A minibinder for the ferric uptake regulation protein, followed swap by swap

The target is the ferric uptake regulation protein from Bacillota, possibly one domain of it, a member of a family best known for iron-responsive control of genes. Target sequence: MNTTLEKLKERIKDKKYKLTTQRQTILQAFIDAEEKHLCAEDVYVLVKAVAPDIGLATIYRTLDLFTELDLLKRLDFGDGRNRYELNDEEFAHFHHHLICVKCGCVKEFEDDMLETLESIIAKKLNFKTIDHQLKVYGYCGDCQEKMKAEEAAAQKGE
The binder is a 92-residue minibinder. Starting binder sequence: GYGYSSKLRIFIYSKGKLVDRAILNLYGAKSVYEINEEYDEEIDKILDFLYELVRKSKGKISEKVKKRFEKELKKEMEKNGIYDLTFELELV

Modelled complex:
Amino acid sequence: MNTTLEKLKERIKDKKYKLTTQRQTILQAFIDAEEKHLCAEDVYVLVKAVAPDIGLATIYRTLDLFTELDLLKRLDFGDGRNRYELNDEEFAHFHHHLICVKCGCVKEFEDDMLETLESIIAKKLNFKTIDHQLKVYGYCGDCQEKMKAEEAAAQKGE
Amino acid sequence: GYGYSSKLRIFIYSKGKLVDRAILNLYGAKSVYEINEEYDEEIDKILDFLYELVRKSKGKISEKVKKRFEKELKKEMEKNGIYDLTFELELV
């Protein structure tokens, strides 16, 4: 946790991009959050708990700034809402996302199975891979259970 | 519709010099001058207050509503001791 914050601060050692207290609070919310993929309103809820004076426009500005500084990665899962996660440049190919099309929840799948594909690409296509992303769309377990319940209700005439 | 805009642009000045420019709508705020350490906290307060006004208008902003926002924002700036910045609002 402290190592993560120190690592991020080193990437912005240029004093032109010095973190204010408000900016550090917002960054810390990403470090502490259980959910890794936050939209601006998720961040707002987390930050309001510790710094109630920070408003939503400040959150939007800071997320844009952090993306420009490569502290965050902006994610588009096709639902029209920007989500953000900490930019871990050492493990970019570990960002596999499972997207539930019903509730919109996102789960990370951290498996190196795509390294085999990268090796094939390098050998057969003479292409040096620097990054990849895998997105899988479907239904999470909770939504699957809800769909089973809805199907059962419809058969009974509901 | 007629006479309404869903976006509001603000220009923020210090002593006649532009120090920030932002566009606000129901879905967010985006600043063009994102690195201004001297006025960051003041600009945050200005934009946070204005965003709440935009949100309350449900994104329907006429010239009359814009003039009301100008008056309200000036009052809020004075309340927070922000005397060294001025602003202009523009319907987008």

Every structure and every effect on binding described here is a computer prediction; nothing was measured, and whether any of these designs really binds is unknown.

The site on the target combines helix and loop. Its helical residues are Gln22, Arg23, Leu56, Ala57, Thr58, Tyr60, Arg61, Asp64 and Leu65; its loop residues are Tyr17, Lys18, Thr20, Asp53, Ile54 and Gly55. Two arginines, Arg23 and Arg61, give it positive charge, while Leu56, Ala57 and Leu65 offer greasy surface. The starting binder meets it with a strand around Ala29 and Ser31, a loop containing Ile35 and Glu37, and a first helix carrying Asp40, Asp44, Leu47, Asp48 and Tyr51. Each round below is compared with the current lead, which at first is this starting design.

The first round tries p.Asp48Leu, on the binder's first helix. The Asp48 side chain hydrogen-bonds to the backbone of target residues Gly55, Ala57 and Thr58 and to the Thr58 side chain, and it also packs against Gly55. The swap ranks worse, so the lead stays as it is. The model no longer settles on a trustworthy placement for the binder. A likely reason is that leucine, being nonpolar, cannot replace any of those hydrogen bonds.

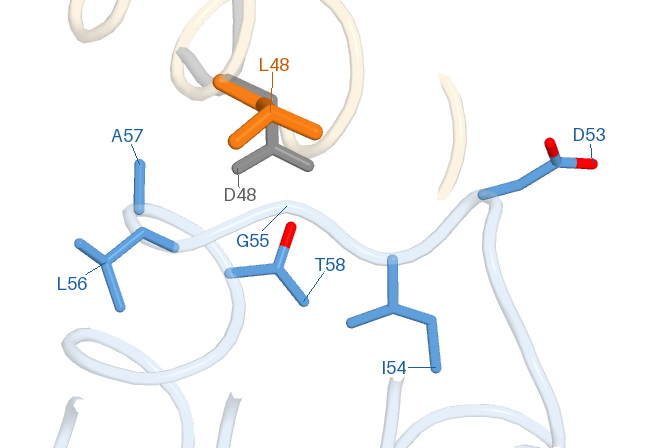
Close-up of p.Asp48Leu, laid onto the earlier design's pose, with the old side chain gray, the new one orange and target residues Asp53, Ile54, Gly55, Leu56, Ala57 and Thr58 blue. In every panel, a dashed line is a polar contact in that particular model; the text follows the consensus of the predictions, so the two can differ.

The next round joins p.Lys30Met/p.Asp48Ala. Lys30 sits on the third strand and has no steady contact with the target; Asp48 holds the hydrogen bonds just described. The pair is predicted to impair binding, and the lead is kept. Again no reliable pose emerges, so there are no new contacts to read. Alanine is small and nonpolar, so losing the Asp48 hydrogen bonds probably matters, though the pair does not separate the two swaps.

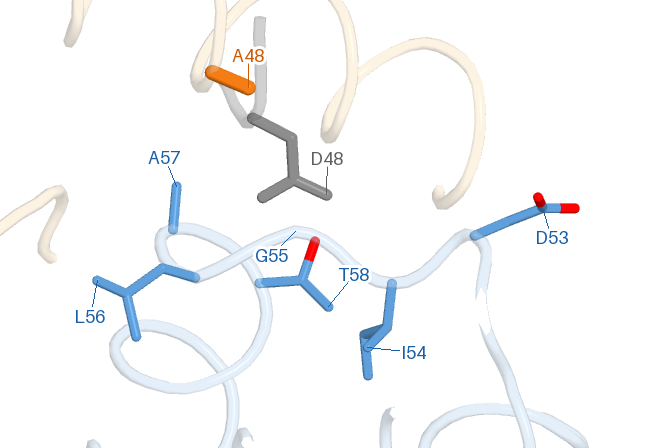
Close-up of p.Asp48Ala, with target residues Asp53, Ile54, Gly55, Leu56, Ala57 and Thr58.

Now p.Asp44Arg, one helical turn before Asp48. In the lead, Asp44 packs on the target's Thr58 and forms a salt bridge with its Arg61. The variant comes out behind in the prediction and is not carried forward. The predicted complex loses its definition. Arginine reverses the charge, and a positive side chain facing Arg61, with Arg23 nearby, would be expected to repel rather than attract.

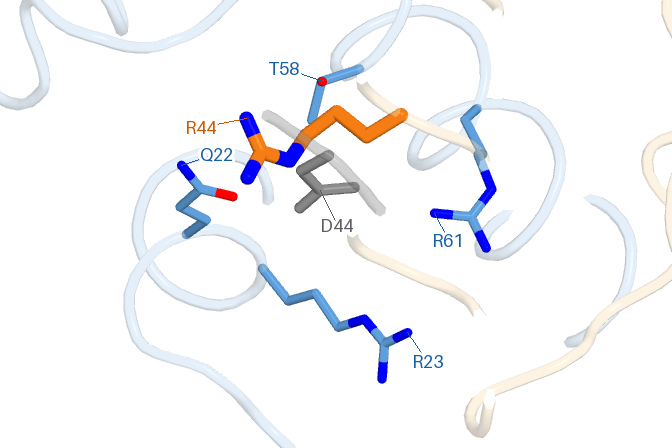
Close-up of p.Asp44Arg, with target residues Gln22, Arg23, Thr58 and Arg61.

Attention moves to the binder's loop with p.Glu37Ala. The Glu37 side chain hydrogen-bonds to the backbone of the target's Lys18. This swap ranks about level with the current lead, which therefore stays. Ala37 only grazes Lys18. It seems that, in this version of the binder, the single hydrogen bond adds little to the prediction.

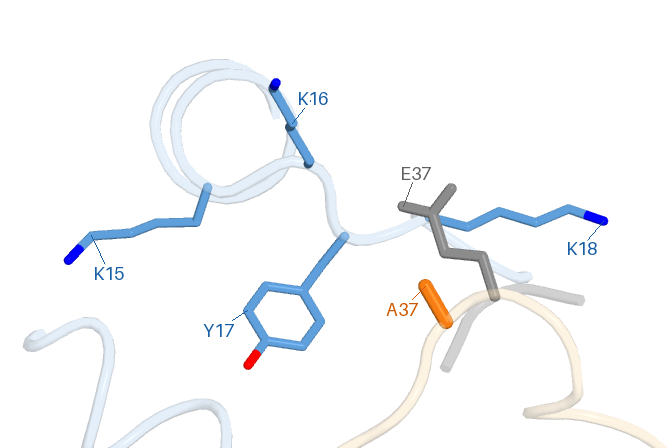
Close-up of p.Glu37Ala, with target residues Lys15, Lys16, Tyr17 and Lys18.

The following round pairs p.Glu37Pro/p.Asp40Glu. Glu37 has its bond to the Lys18 backbone, and Asp40, at the start of the first helix, forms salt bridges with both Arg23 and Arg61 of the target. The outcome is roughly a tie, and the lead does not change. Pro37 has only marginal contact with Lys18, Glu40 keeps the salt bridge with Arg23 but not the one with Arg61, and the binder's Asp44 no longer packs on Thr58. Glutamate preserves the negative charge, which may be why so little shifts overall.

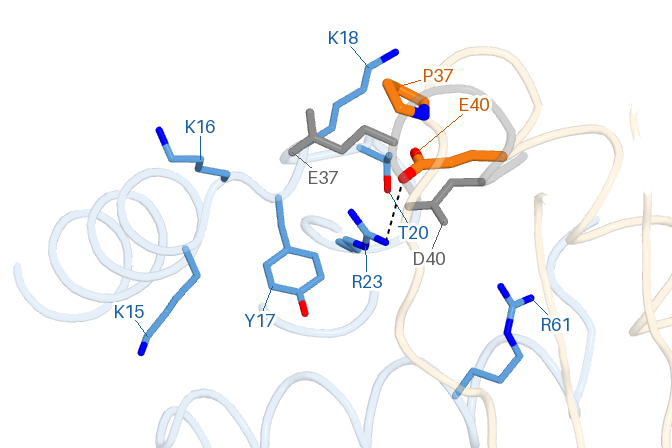
Close-up of p.Glu37Pro/p.Asp40Glu, with target residues Lys15, Lys16, Tyr17, Lys18, Thr20, Arg23 and Arg61.

Next comes p.Lys30Ser, which tests the strand position by itself. Lys30 has no steady partner on the target. The design is predicted to bind about as well as the lead, which remains in place. Ser30 has no steady partner either, although the neighboring Ala29 loses its packing on the target's Ala57. A side chain that makes no contact can plausibly be changed at little cost.

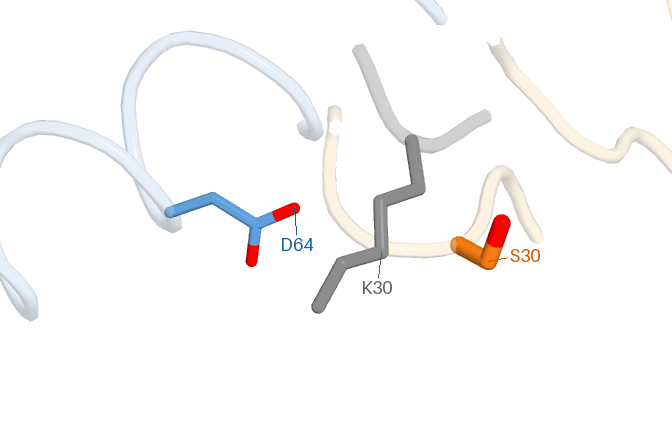
Close-up of p.Lys30Ser, with target residue Asp64.

Two helix positions change together in p.Asp44Glu/p.Asp48Tyr. Asp44 contributes the Arg61 salt bridge and the Thr58 packing; Asp48 contributes its hydrogen bonds to Gly55, Ala57 and Thr58. The pair ranks worse, leaving the lead untouched. No dependable pose is found. Tyrosine is much bulkier than aspartate and may not fit where Asp48 sits close to Gly55, but the longer Glu44 could also contribute.

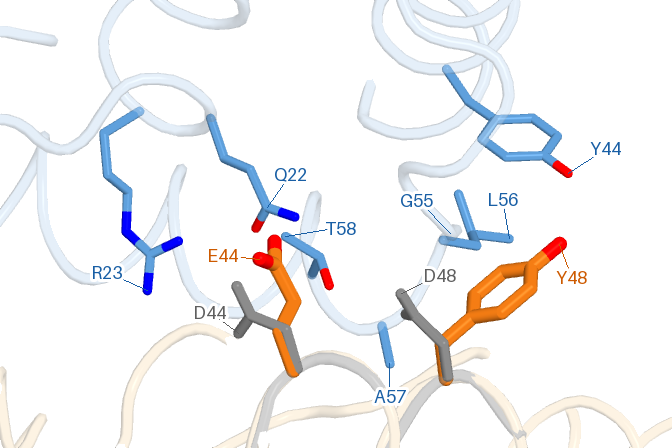
Close-up of p.Asp44Glu/p.Asp48Tyr, laid onto the earlier design's pose, with target residues Gln22, Arg23, Tyr44, Gly55, Leu56, Ala57 and Thr58.

The round after that takes p.Asp20Gln/p.Ile43Thr. Asp20 lies on the second strand and Ile43 on the first helix, and each makes only slight contact with the target's Arg61. This combination is predicted to impair binding, and neither swap is kept. The placement becomes unreliable, which such faint contacts do not readily explain. Losing a negative charge near Arg61 is one possible factor, but the round cannot say which swap is responsible.

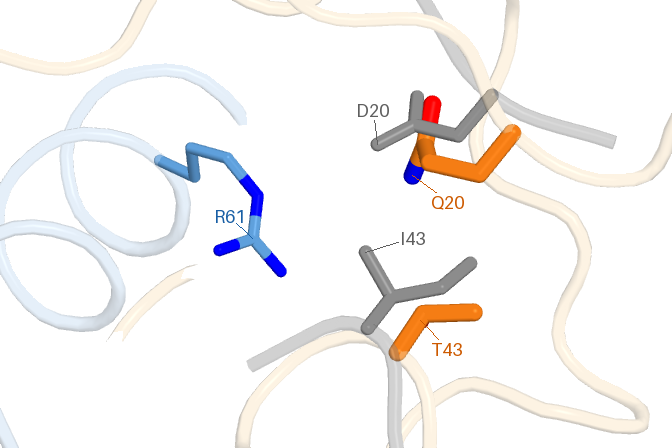
Close-up of p.Asp20Gln/p.Ile43Thr, with target residue Arg61.

Then p.Leu47Tyr/p.Asp48Thr, at adjacent helix positions. Leu47 packs on the target's Arg61, and Asp48 makes its usual set of hydrogen bonds. The design comes out behind, and the lead holds. Once more the model gives no pose worth reading. Threonine is polar but uncharged and differently shaped, so it may not reproduce the aspartate's bonds; the effect of Tyr47 remains unknown.

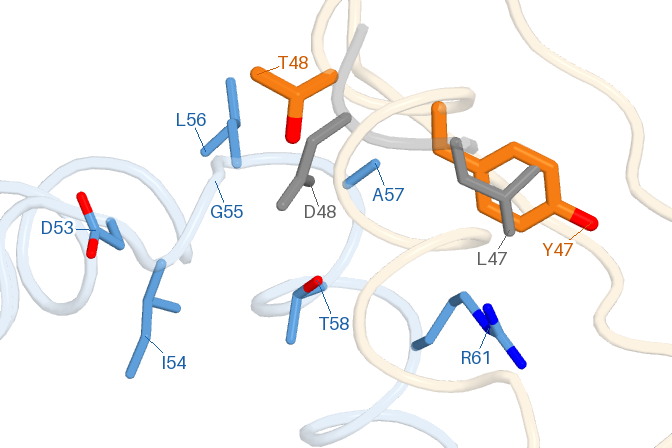
Close-up of p.Leu47Tyr/p.Asp48Thr, with target residues Asp53, Ile54, Gly55, Leu56, Ala57, Thr58 and Arg61.

Back in the loop, the swap is p.Tyr33Leu. Tyr33 has no more than a light touch on the target's Arg61. The result is about even with the current lead, so nothing is carried forward. Leu33 makes no steady contact at all, and with so little to lose, a neutral result is unsurprising.

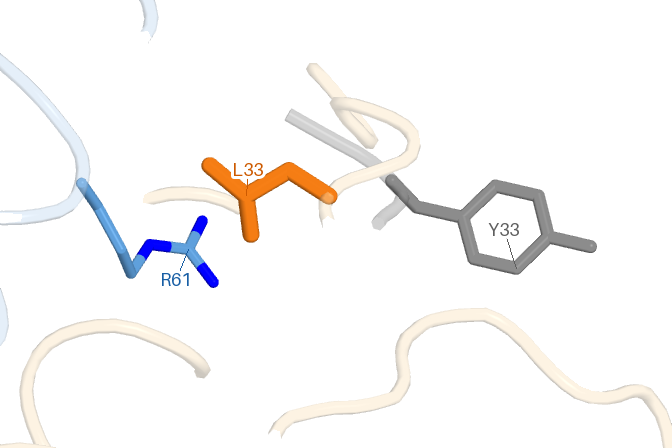
Close-up of p.Tyr33Leu, with target residue Arg61.

Position 44 returns with p.Asp44Thr. As before, Asp44 packs on Thr58 and pairs with Arg61 through a salt bridge. The variant ranks worse and is set aside. The binder again lacks a confident placement. Threonine carries no charge, so it cannot form that salt bridge, and this probably weakens the hold on Arg61.

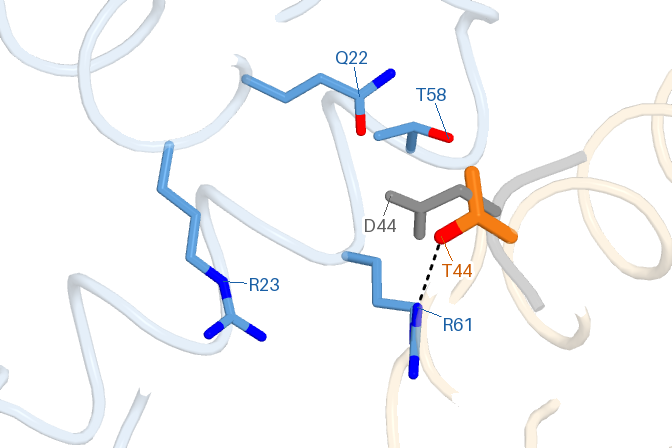
Close-up of p.Asp44Thr, with target residues Gln22, Arg23, Thr58 and Arg61.

Position 40 is now changed alone, as p.Asp40Leu. Asp40 has salt bridges with Arg23 and Arg61. The swap ranks far better, and Leu40 is carried forward in a new lead. Leu40 itself only brushes Thr20, Arg23 and Arg61. Elsewhere, Ile35 now packs on Arg61 and Arg55 on Leu56, while Tyr27 loses its backbone hydrogen bond to Tyr60. Perhaps a greasy side chain avoids the cost of stripping water from a charged one, but the listed contacts do not account for so large a gain.

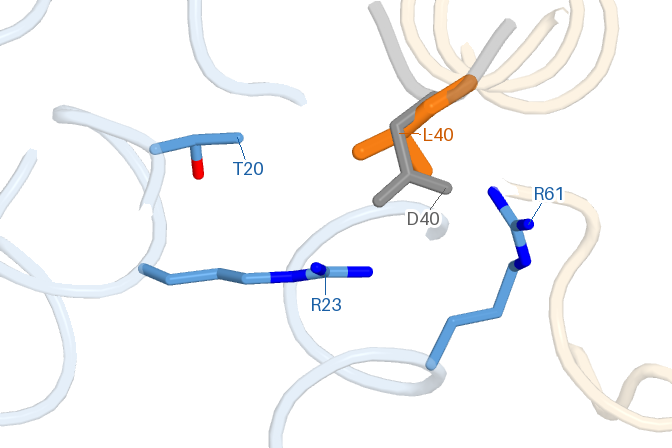
Close-up of p.Asp40Leu, with target residues Thr20, Arg23 and Arg61.

On this new background the round is p.Glu37Met. Glu37 now does more than it did at the start: it packs on Tyr17 and Lys18, its backbone and side chain both hydrogen-bond with Lys18, and it forms a salt bridge with Arg23. The swap is predicted to impair binding, so Glu37 stays. Met37 keeps only the packing on Tyr17. Leu40 and Asp44 pick up contacts with Arg23, but Ser31 loses a hydrogen bond to Arg61 and Arg55 its packing on Leu56. Methionine is uncharged and cannot replace the salt bridge, a likely part of the loss.

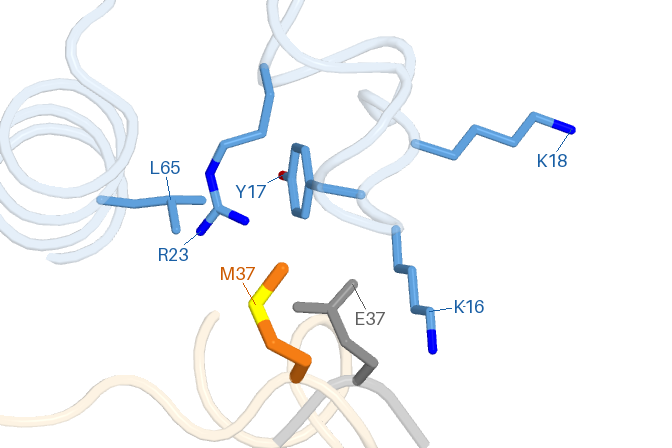
Close-up of p.Glu37Met, with target residues Lys16, Tyr17, Lys18, Arg23 and Leu65.

The loop also supplies p.Val32Glu. Val32 has no steady contact with the target. The variant comes out ahead in the prediction and becomes the current lead, now carrying Glu32 and Leu40. Glu32 makes no steady contact either, so the interface does not explain the improvement. A general pull between its negative charge and the target's basic residues is possible, but unproven.

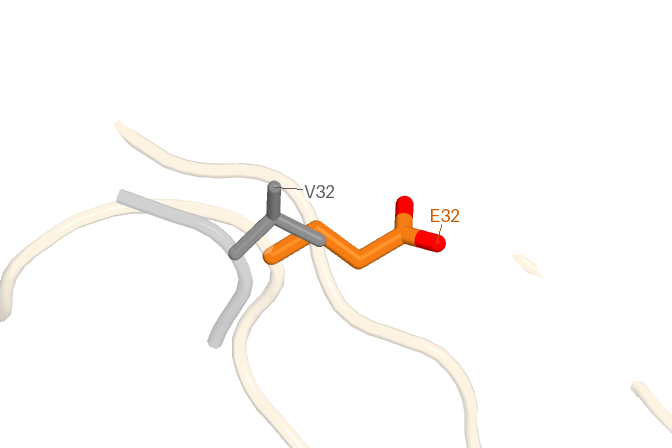
Close-up of p.Val32Glu, where no target residue is close enough to be drawn.

The last round combines p.Ile35Leu/p.Asp44Asn. Ile35 packs on the target's Arg61 and Leu65; Asp44 packs on Thr58 and forms the salt bridge with Arg61. The pair ranks better, and both swaps join the lead. Leu35 keeps the same packing partners, while Asn44 still packs on Thr58 and replaces the salt bridge with a hydrogen bond to Arg61. Ser31 loses its own hydrogen bond to Arg61. Asparagine is close to aspartate in size and remains polar, which may be why it is tolerated, but the gain cannot be assigned to either swap.

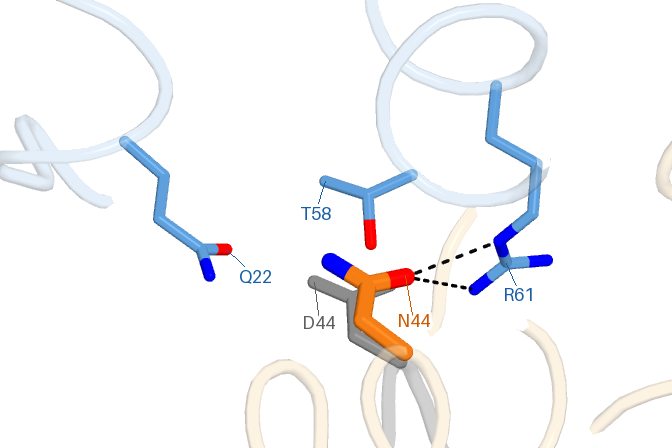
Close-up of p.Asp44Asn, with target residues Gln22, Thr58 and Arg61.

The overall best is therefore the design with p.Val32Glu/p.Ile35Leu/p.Asp40Leu/p.Asp44Asn, which ranks far better than the starting binder. Final binder sequence: GYGYSSKLRIFIYSKGKLVDRAILNLYGAKSEYELNEEYLEEINKILDFLYELVRKSKGKISEKVKKRFEKELKKEMEKNGIYDLTFELELV

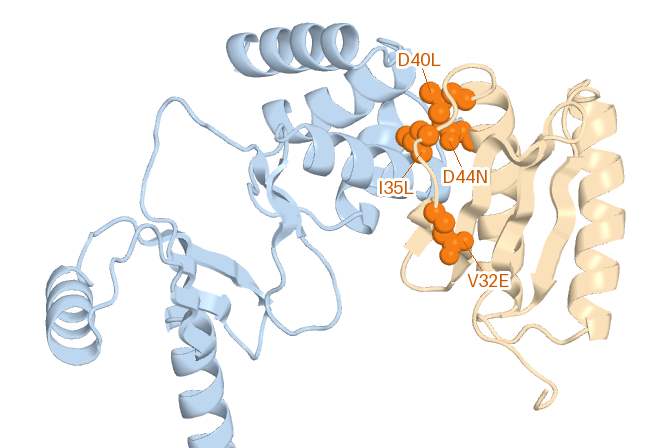
The whole final complex, with the target pale blue, the binder pale orange and the side chains that differ from the start shown as orange spheres.

For this target, the predictions favor a binder whose first helix carries much of the interface. Position 48 should stay aspartate, to hydrogen-bond with Gly55, Ala57 and Thr58: leucine alone ranks worse, as do alanine, tyrosine and threonine in pairs. Position 44 suits a short polar side chain that can hold Arg61 and pack on Thr58. Aspartate serves, and asparagine appears in the best design, whereas arginine and threonine each rank worse alone. Position 40 favors leucine over aspartate, even beside two arginines, so adding a salt bridge is not automatically a gain.

In the loop, position 35 wants a greasy side chain, isoleucine or leucine, against Arg61 and Leu65. Glutamate at 37 is worth keeping once Leu40 is present, though alanine there made little difference in the starting design. Glutamate at 32 helps for reasons the contacts do not show. Positions 30 and 33 look forgiving, since serine and leucine there change little. Leu47, Tyr51 and Ala29 supply packing in the final model, but none was tested by itself. Above all, the predictions advise against placing positive charge opposite Arg61 or giving up the hydrogen bonds of Asp48.